# Side-chain chemistry at a minibinder interface with PaaJ

This site on the phenylacetic acid degradation protein PaaJ posed a problem of mixed chemistry. A helix and its neighboring loops placed nonpolar side chains among charged groups and exposed backbone, so a binder had to cover the former without leaving the latter short of partners.

Target sequence: MTDTQSNQPALAQIWEWLDAVPDPEIPVISLVDLGIVRNVEWGDDRLIVTLTPTYSGCPATSVIRLDVETALAAHGIERVEIKTQIAPPWTTDWLSDKGRARLEEYGIAPPSPAGGPDHCPRCGSPDVTRVSQFGSTPCKAHWRCTSCLEPFDYFKCI

Starting 75-residue minibinder: SLRRRYERIYRRYLRDFDEDVIYDLLDLIEDAGDYEQYRLFDRNFRRLRRRGSRELLEEFAENMFRFFYEKHFAQ

Modelled complex:
Amino acid sequence: MTDTQSNQPALAQIWEWLDAVPDPEIPVISLVDLGIVRNVEWGDDRLIVTLTPTYSGCPATSVIRLDVETALAAHGIERVEIKTQIAPPWTTDWLSDKGRARLEEYGIAPPSPAGGPDHCPRCGSPDVTRVSQFGSTPCKAHWRCTSCLEPFDYFKCI
Amino acid sequence: SLRRRYERIYRRYLRDFDEDVIYDLLDLIEDAGDYEQYRLFDRNFRRLRRRGSRELLEEFAENMFRFFYEKHFAQ
Repeated sequence: MTDTQSNQPALAQIWEWLDAVPDPEIPVISLVDLGIVRNVEWGDDRLIVTLTPTYSGCPATSVIRLDVETALAAHGIERVEIKTQIAPPWTTDWLSDKGRARLEEYGIAPPSPAGGPDHCPRCGSPDVTRVSQFGSTPCKAHWRCTSCLEPFDYFKCI
Repeated sequence: SLRRRYERIYRRYLRDFDEDVIYDLLDLIEDAGDYEQYRLFDRNFRRLRRRGSRELLEEFAENMFRFFYEKHFAQ
């Protein structure tokens, strides 16, 4: 047991490797920056990774599990247990500052306490209106800037 | 009806899962007019089929069933 743990990569290194794994729906943001990776710890003979999906029953969860396993295996970690944690539910508070910036750079308005975009992610105008409360996924809504007339997605709280 | 198709596919899934369940779910999603979800799930299925395990495919199917039910039948 101690020999196995003494030869294991540091958790900080594992977090860096997981930070290179993109979200399959928003590939400019990592699973770490999106706040899906909740915990990483060494068990007796395996690495334990805890994930919380952005919404309950998300089919992308299986792709995320595959991508995490694949990334860890590429670094020599083949004994991995992935736990899916549904409580507490994912919250926008778990987005990193880098993740929020990447969403905006990609043209997705990041979540806001007011329940809508603070401004257009393309031009910065506060003059925005909702087109649909449903975007391409349950986590998104479709909005439009009335200043530059560009449509954009808003990443909303669930 | 959409609900009867869903229930028939789900009974097959419960009895003995194979990946044809996912193809039939994709057809159901497309016929329901969920075109953006169809494209996303089709892409993710192709990645899982190429590299994933039977367990991951079953999990994917279960989540597709849950998503579809919540969108179309939950009141």

Every structure and binding outcome described here came from computational prediction, and none was measured. Each variant made one change to the template, meaning the best design up to that point.

## The target helix and the loop leading into it

R51A shortened an arginine on binder helix 3 that lay against target Leu66. The predicted verdict on binding was favorable, and the change entered the template. Ala51 still touched Leu66, although binder Arg43 lost its hydrogen bond to the backbone of target Pro24. A methyl group may have supplied enough packing while favoring the helix and avoiding the cost of ordering a long side chain.

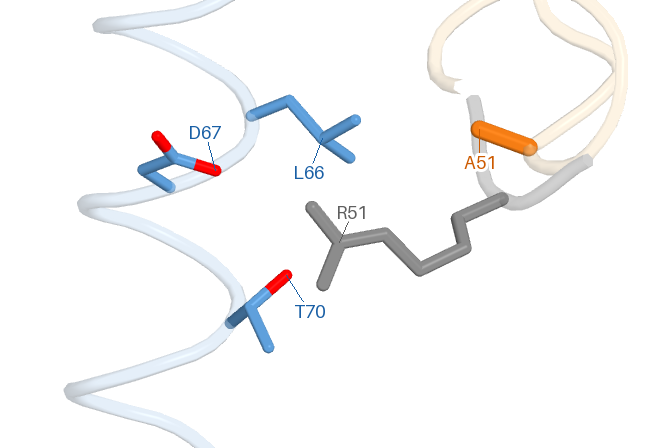
R51A beside target Leu66, Asp67 and Thr70, with the old side chain gray, the new one orange and target residues blue. The close-ups each come from a single predicted structure, whose polar contacts are dashed; the text follows the consensus of the predictions, so the two can differ.

R66Q replaced an arginine on binder helix 4 that rested on target Gly57. When it was introduced, predicted binding declined, and the template kept Arg66. Gln66 only grazed Gly57. Weaker coverage of that loop may have outweighed new hydrogen bonds from binder Gln37 to the target Gly135 backbone and from binder Glu70 to target Tyr55.

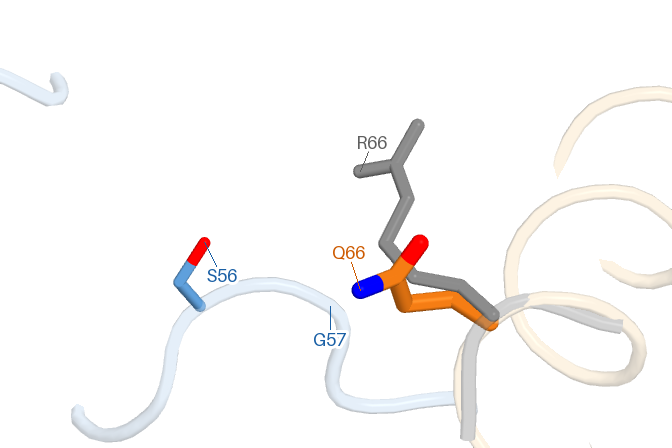
R66Q with target Ser56 and Gly57.

N63V altered binder Asn63, which fitted against target Gly57, Cys58 and Pro59 from helix 4 and hydrogen-bonded to the Cys58 backbone. In the modelled complex, this was an affinity-reducing change, and it was set aside. Val63 touched target Gly57 and Thr61, and binder Leu56 lost its hold on target Ser62 as other contacts shifted. A branched, nonpolar side chain probably matched this stretch of backbone less well than the small amide.

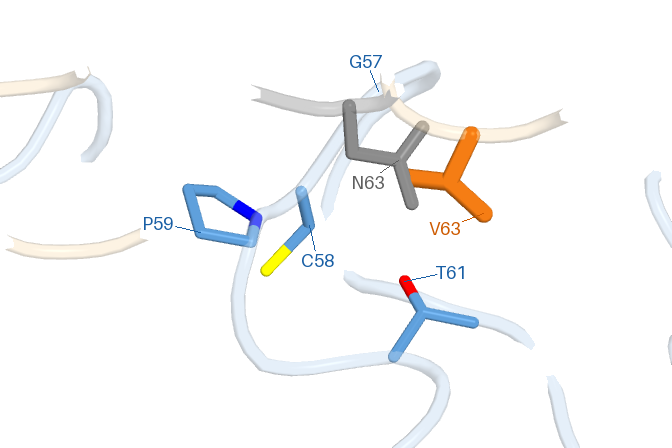
N63V with target Gly57, Cys58, Pro59 and Thr61.

N63H put a polar ring in place of the same asparagine, the hydrogen-bond partner of target Cys58. This sequence was predicted to bind more loosely, so Asn63 stayed. His63 preserved the asparagine's contacts, including the hydrogen bond, and added target Thr61. The contacts alone did not explain the decline, though the larger ring may have fitted less comfortably.

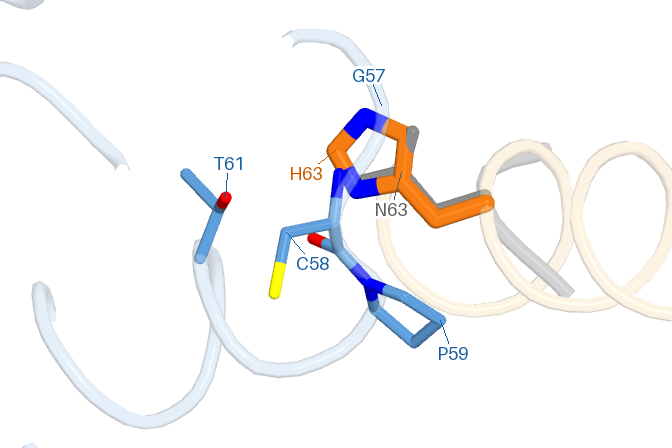
N63H with target Gly57, Cys58, Pro59 and Thr61.

L48T changed binder Leu48, which reached from helix 3 across target Ser62, Val63 and Leu66. The computed verdict was strongly unfavorable, and the leucine was retained. Thr48 met only Ser62, while contacts rearranged elsewhere and binder Phe60 came away from target Pro59. Threonine was probably too short to cover the nonpolar face of the target helix.

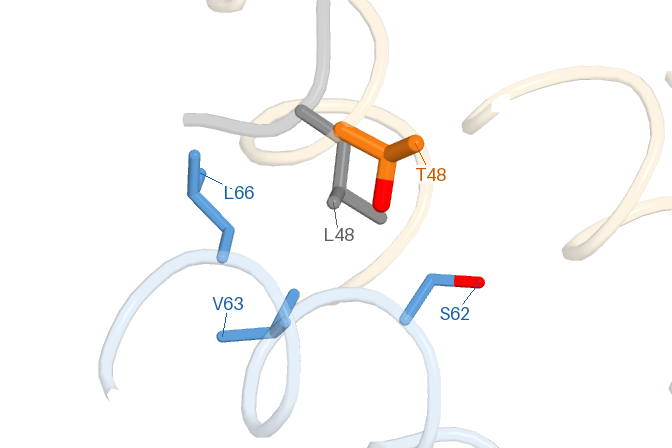
L48T facing target Ser62, Val63 and Leu66.

## Central and outlying positions on the binder helices

K71S trimmed a lysine on binder helix 4 that leaned on target Phe134. With this change in place, predicted binding held steady, and the template stayed as it was. Ser71 had no lasting target contact, while binder Gln37 gained a hydrogen bond to the target Gly135 backbone. The lysine's contact appeared either minor or easily offset.

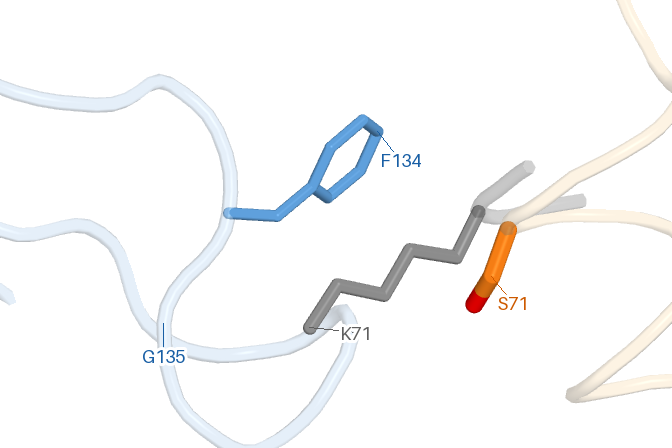
K71S near target Phe134 and Gly135.

E59K reversed the charge of binder Glu59, which hydrogen-bonded to target Ser62 from helix 4 and formed a salt bridge with target Arg65. The change was predicted to reduce affinity and was dropped. Lys59 lost both interactions and scarcely reached Ser62, although binder Met64 settled against target Pro59. Placing a positive charge near Arg65 probably added repulsion to those losses.

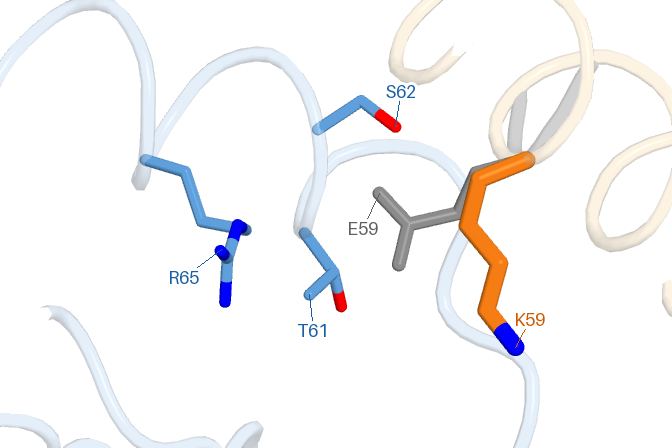
E59K with target Thr61, Ser62 and Arg65.

L48V substituted a smaller hydrocarbon for the binder leucine spanning target Ser62, Val63 and Leu66. The resulting sequence was predicted to bind far more loosely and was not kept. Like threonine, Val48 touched only Ser62. Nonpolar character alone therefore seemed insufficient without leucine's reach, and valine's branching near the backbone may also have suited the helix poorly.

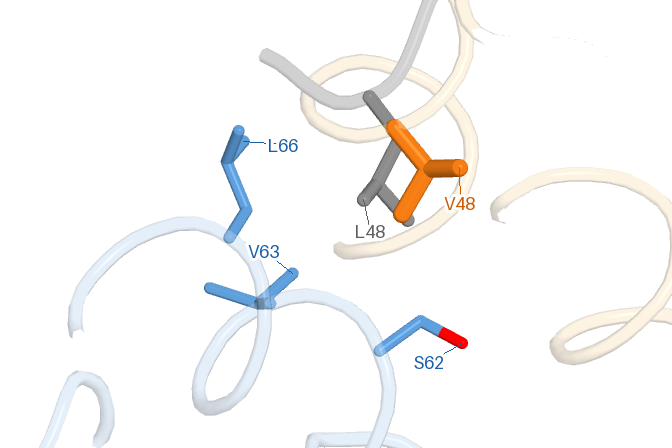
L48V facing target Ser62, Val63 and Leu66.

D42E lengthened an aspartate on binder helix 3 that had no persistent contact with the target. The predicted verdict was neutral, and Asp42 remained. Glu42 also stayed clear of the target, although binder Gln37 picked up contacts with target Gly135 and Ser136. Keeping the same charge away from the interface presumably altered little that mattered.

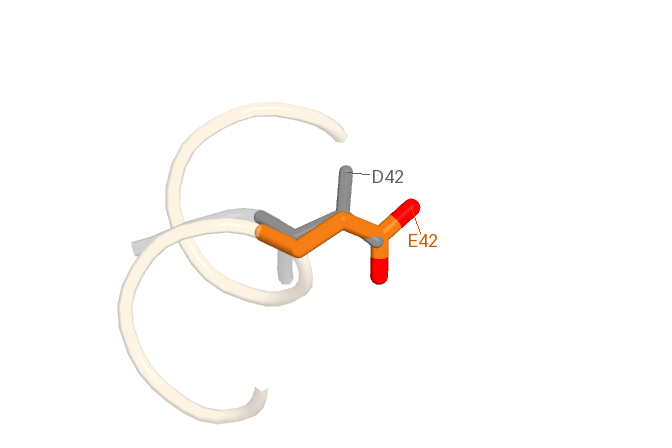
D42E, with no target residue close enough to be drawn.

L48N placed an amide of roughly leucine's size where binder Leu48 had covered target Ser62, Val63 and Leu66. On its introduction, predicted binding declined sharply, and the template again kept leucine. The variant could not be placed reliably on the target, so its contacts were unknown. Together with valine and threonine, it suggested that this position needed both length and a nonpolar tip.

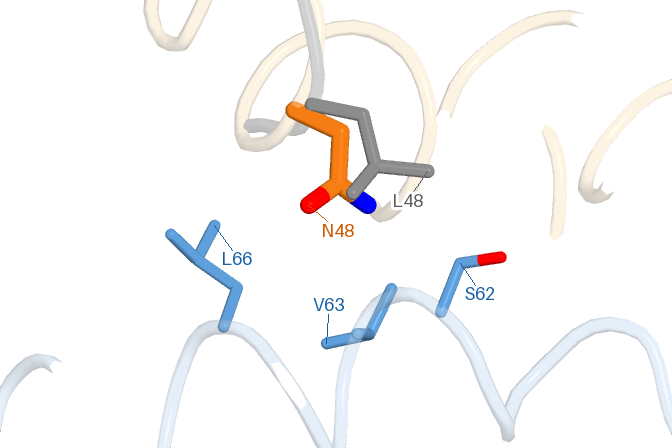
L48N laid onto the template's pose, with target Ser62, Val63 and Leu66.

## Around target Pro59 and the neighboring loops

M64W enlarged a methionine on binder helix 4 that only brushed target Pro59. In the computed complex, the change was affinity-neutral, and it was not carried forward. Trp64 packed against Pro59, and binder Glu70 and Lys71 gained target contacts, but binder Phe41 and Phe60 both lost touch with the proline. The tryptophan seemed to trade one source of packing for another.

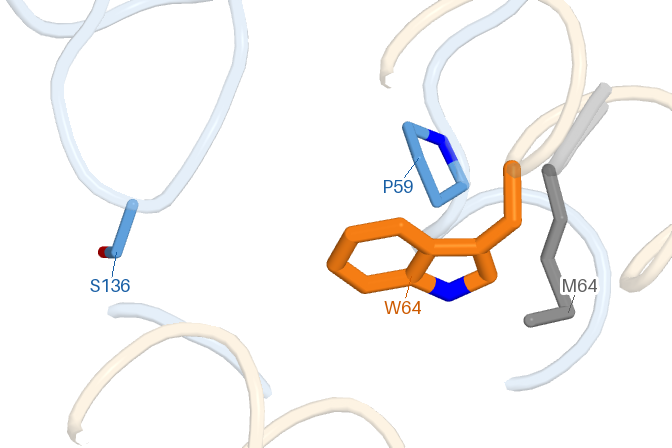
M64W with target Pro59 and Ser136.

L40F exchanged a leucine on binder helix 3, lying against target Glu25, for an aromatic residue. The sequence was predicted to bind about as tightly as before, so Leu40 stayed. Phe40 kept Glu25 and reached target Ala60 and Pro138, but among other shifts, binder Leu48 lost target Val63. The gains and that loss may have cancelled.

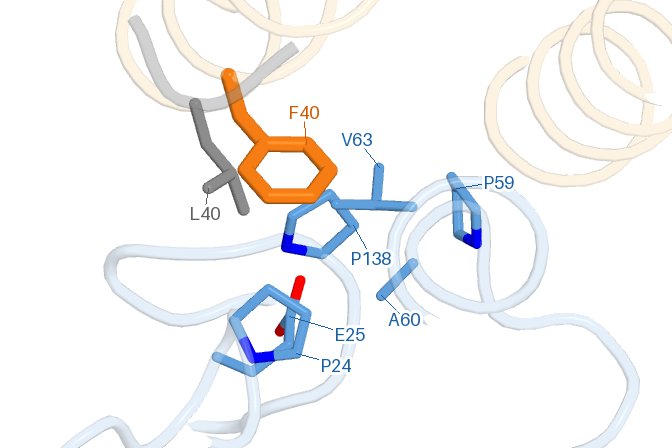
L40F among target Pro24, Glu25, Pro59, Ala60, Val63 and Pro138.

F60L removed the ring of binder Phe60, which sat on target Pro59 from helix 4. The modelled verdict was strongly unfavorable, and phenylalanine was retained. Leu60 made a backbone hydrogen bond to target Ser62 but no longer covered Pro59, and binder Asn63 lost its packing and hydrogen bond with target Cys58. Aromatic faces pack well against proline, and this one may also have held neighboring contacts in register.

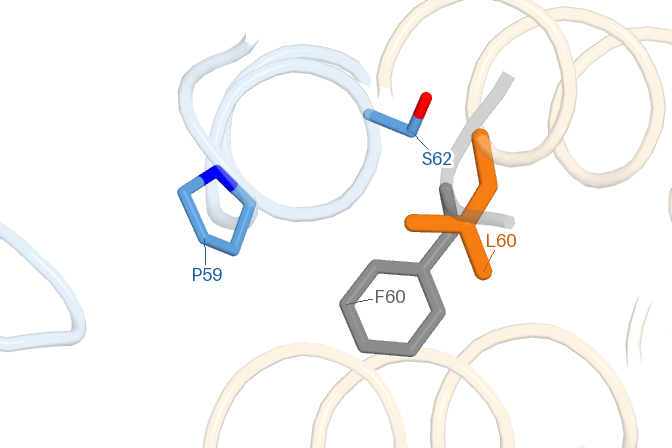
F60L with target Pro59 and Ser62.

R66E reversed the charge of the binder arginine resting on target Gly57. When it was introduced, computed binding held steady, leaving the template unchanged. Glu66 maintained the Gly57 contact and both touched and hydrogen-bonded to target Ser56. Set beside the glutamine variant, this suggested that engaging the loop mattered more than the sign of the charge.

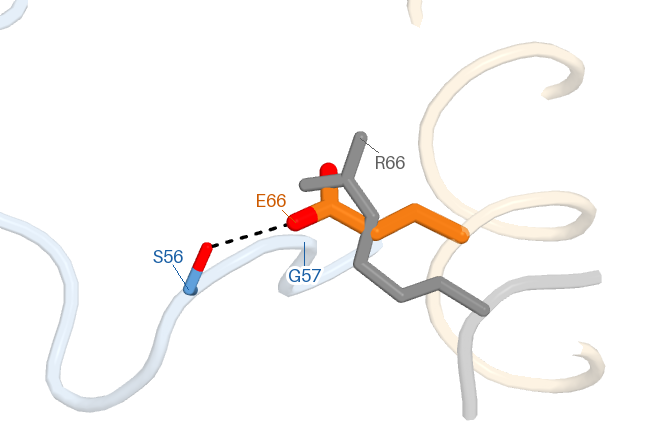
R66E with target Ser56 and Gly57.

## Binder helix 3 opposite target Val63 and Asp67

R47Y replaced binder Arg47, which formed a salt bridge with target Asp67. The change was predicted to enhance affinity, and it joined R51A in the template. Tyr47 hydrogen-bonded to Asp67 and lay across target Val63, Leu66 and Asp67. Tyrosine probably suited this mixed surface because its ring covered nonpolar side chains while its hydroxyl gave the acid a partner.

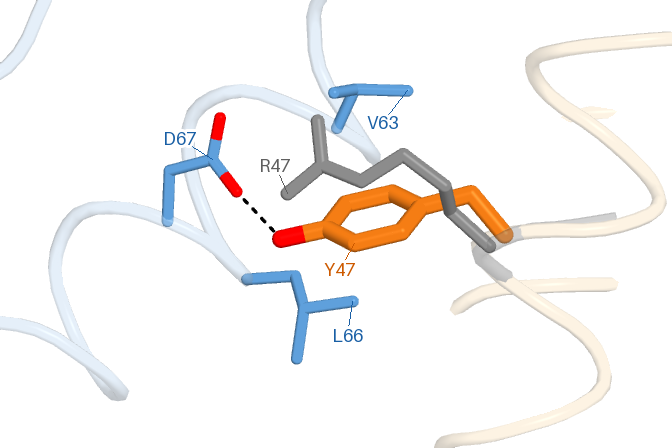
R47Y with target Val63, Leu66 and Asp67.

N44F put a nonpolar ring in place of binder Asn44, which touched target Val63. This sequence was predicted to bind more tightly and became the template. Phe44 kept Val63 and extended to target Pro24 and Ala60. The ring likely buried a nonpolar patch between the target's loop and helix that the small amide had covered only in part.

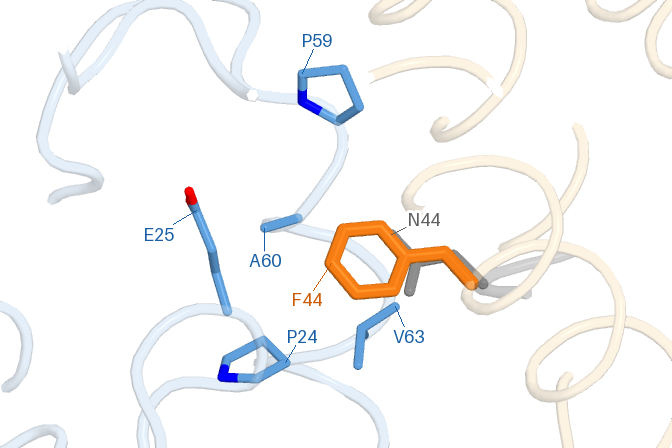
N44F among target Pro24, Glu25, Pro59, Ala60 and Val63.

## The interface as a whole

The best design combined R51A, R47Y and N44F. It was predicted to bind far better than the starting design, and its interface was modelled with confidence.

Final sequence: SLRRRYERIYRRYLRDFDEDVIYDLLDLIEDAGDYEQYRLFDRFFRYLRRAGSRELLEEFAENMFRFFYEKHFAQ

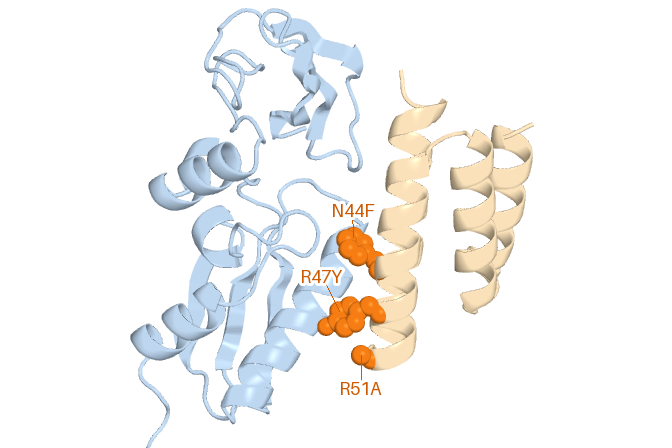
The whole final complex, with the target pale blue, the binder pale orange and the side chains changed by N44F, R47Y and R51A as orange spheres.

The predictions favored a binder that covered target Pro59, Val63 and Leu66 with sizeable nonpolar side chains. Binder Leu48 and Phe60 were the most sensitive positions tested, the former apparently needing hydrocarbon reach and the latter an aromatic face. On binder helix 3, the predictions also preferred phenylalanine at 44 to span target Pro24 and Val63, tyrosine at 47 to combine packing with a hydrogen bond to target Asp67, and a small alanine at 51.

Among polar contacts, they favored binder Asn63 against the target Cys58 backbone, binder Glu59 opposite target Ser62 and Arg65, and a side chain at binder position 66 that stayed against target Gly57. Extra bulk at binder positions 40 and 64 brought no predicted gain, nor did the changes at 42 and 71. The predictions argued against shorter or polar replacements for binder Leu48, loss of the ring at 60, a positive charge at 59, valine or histidine at 63, and glutamine at 66.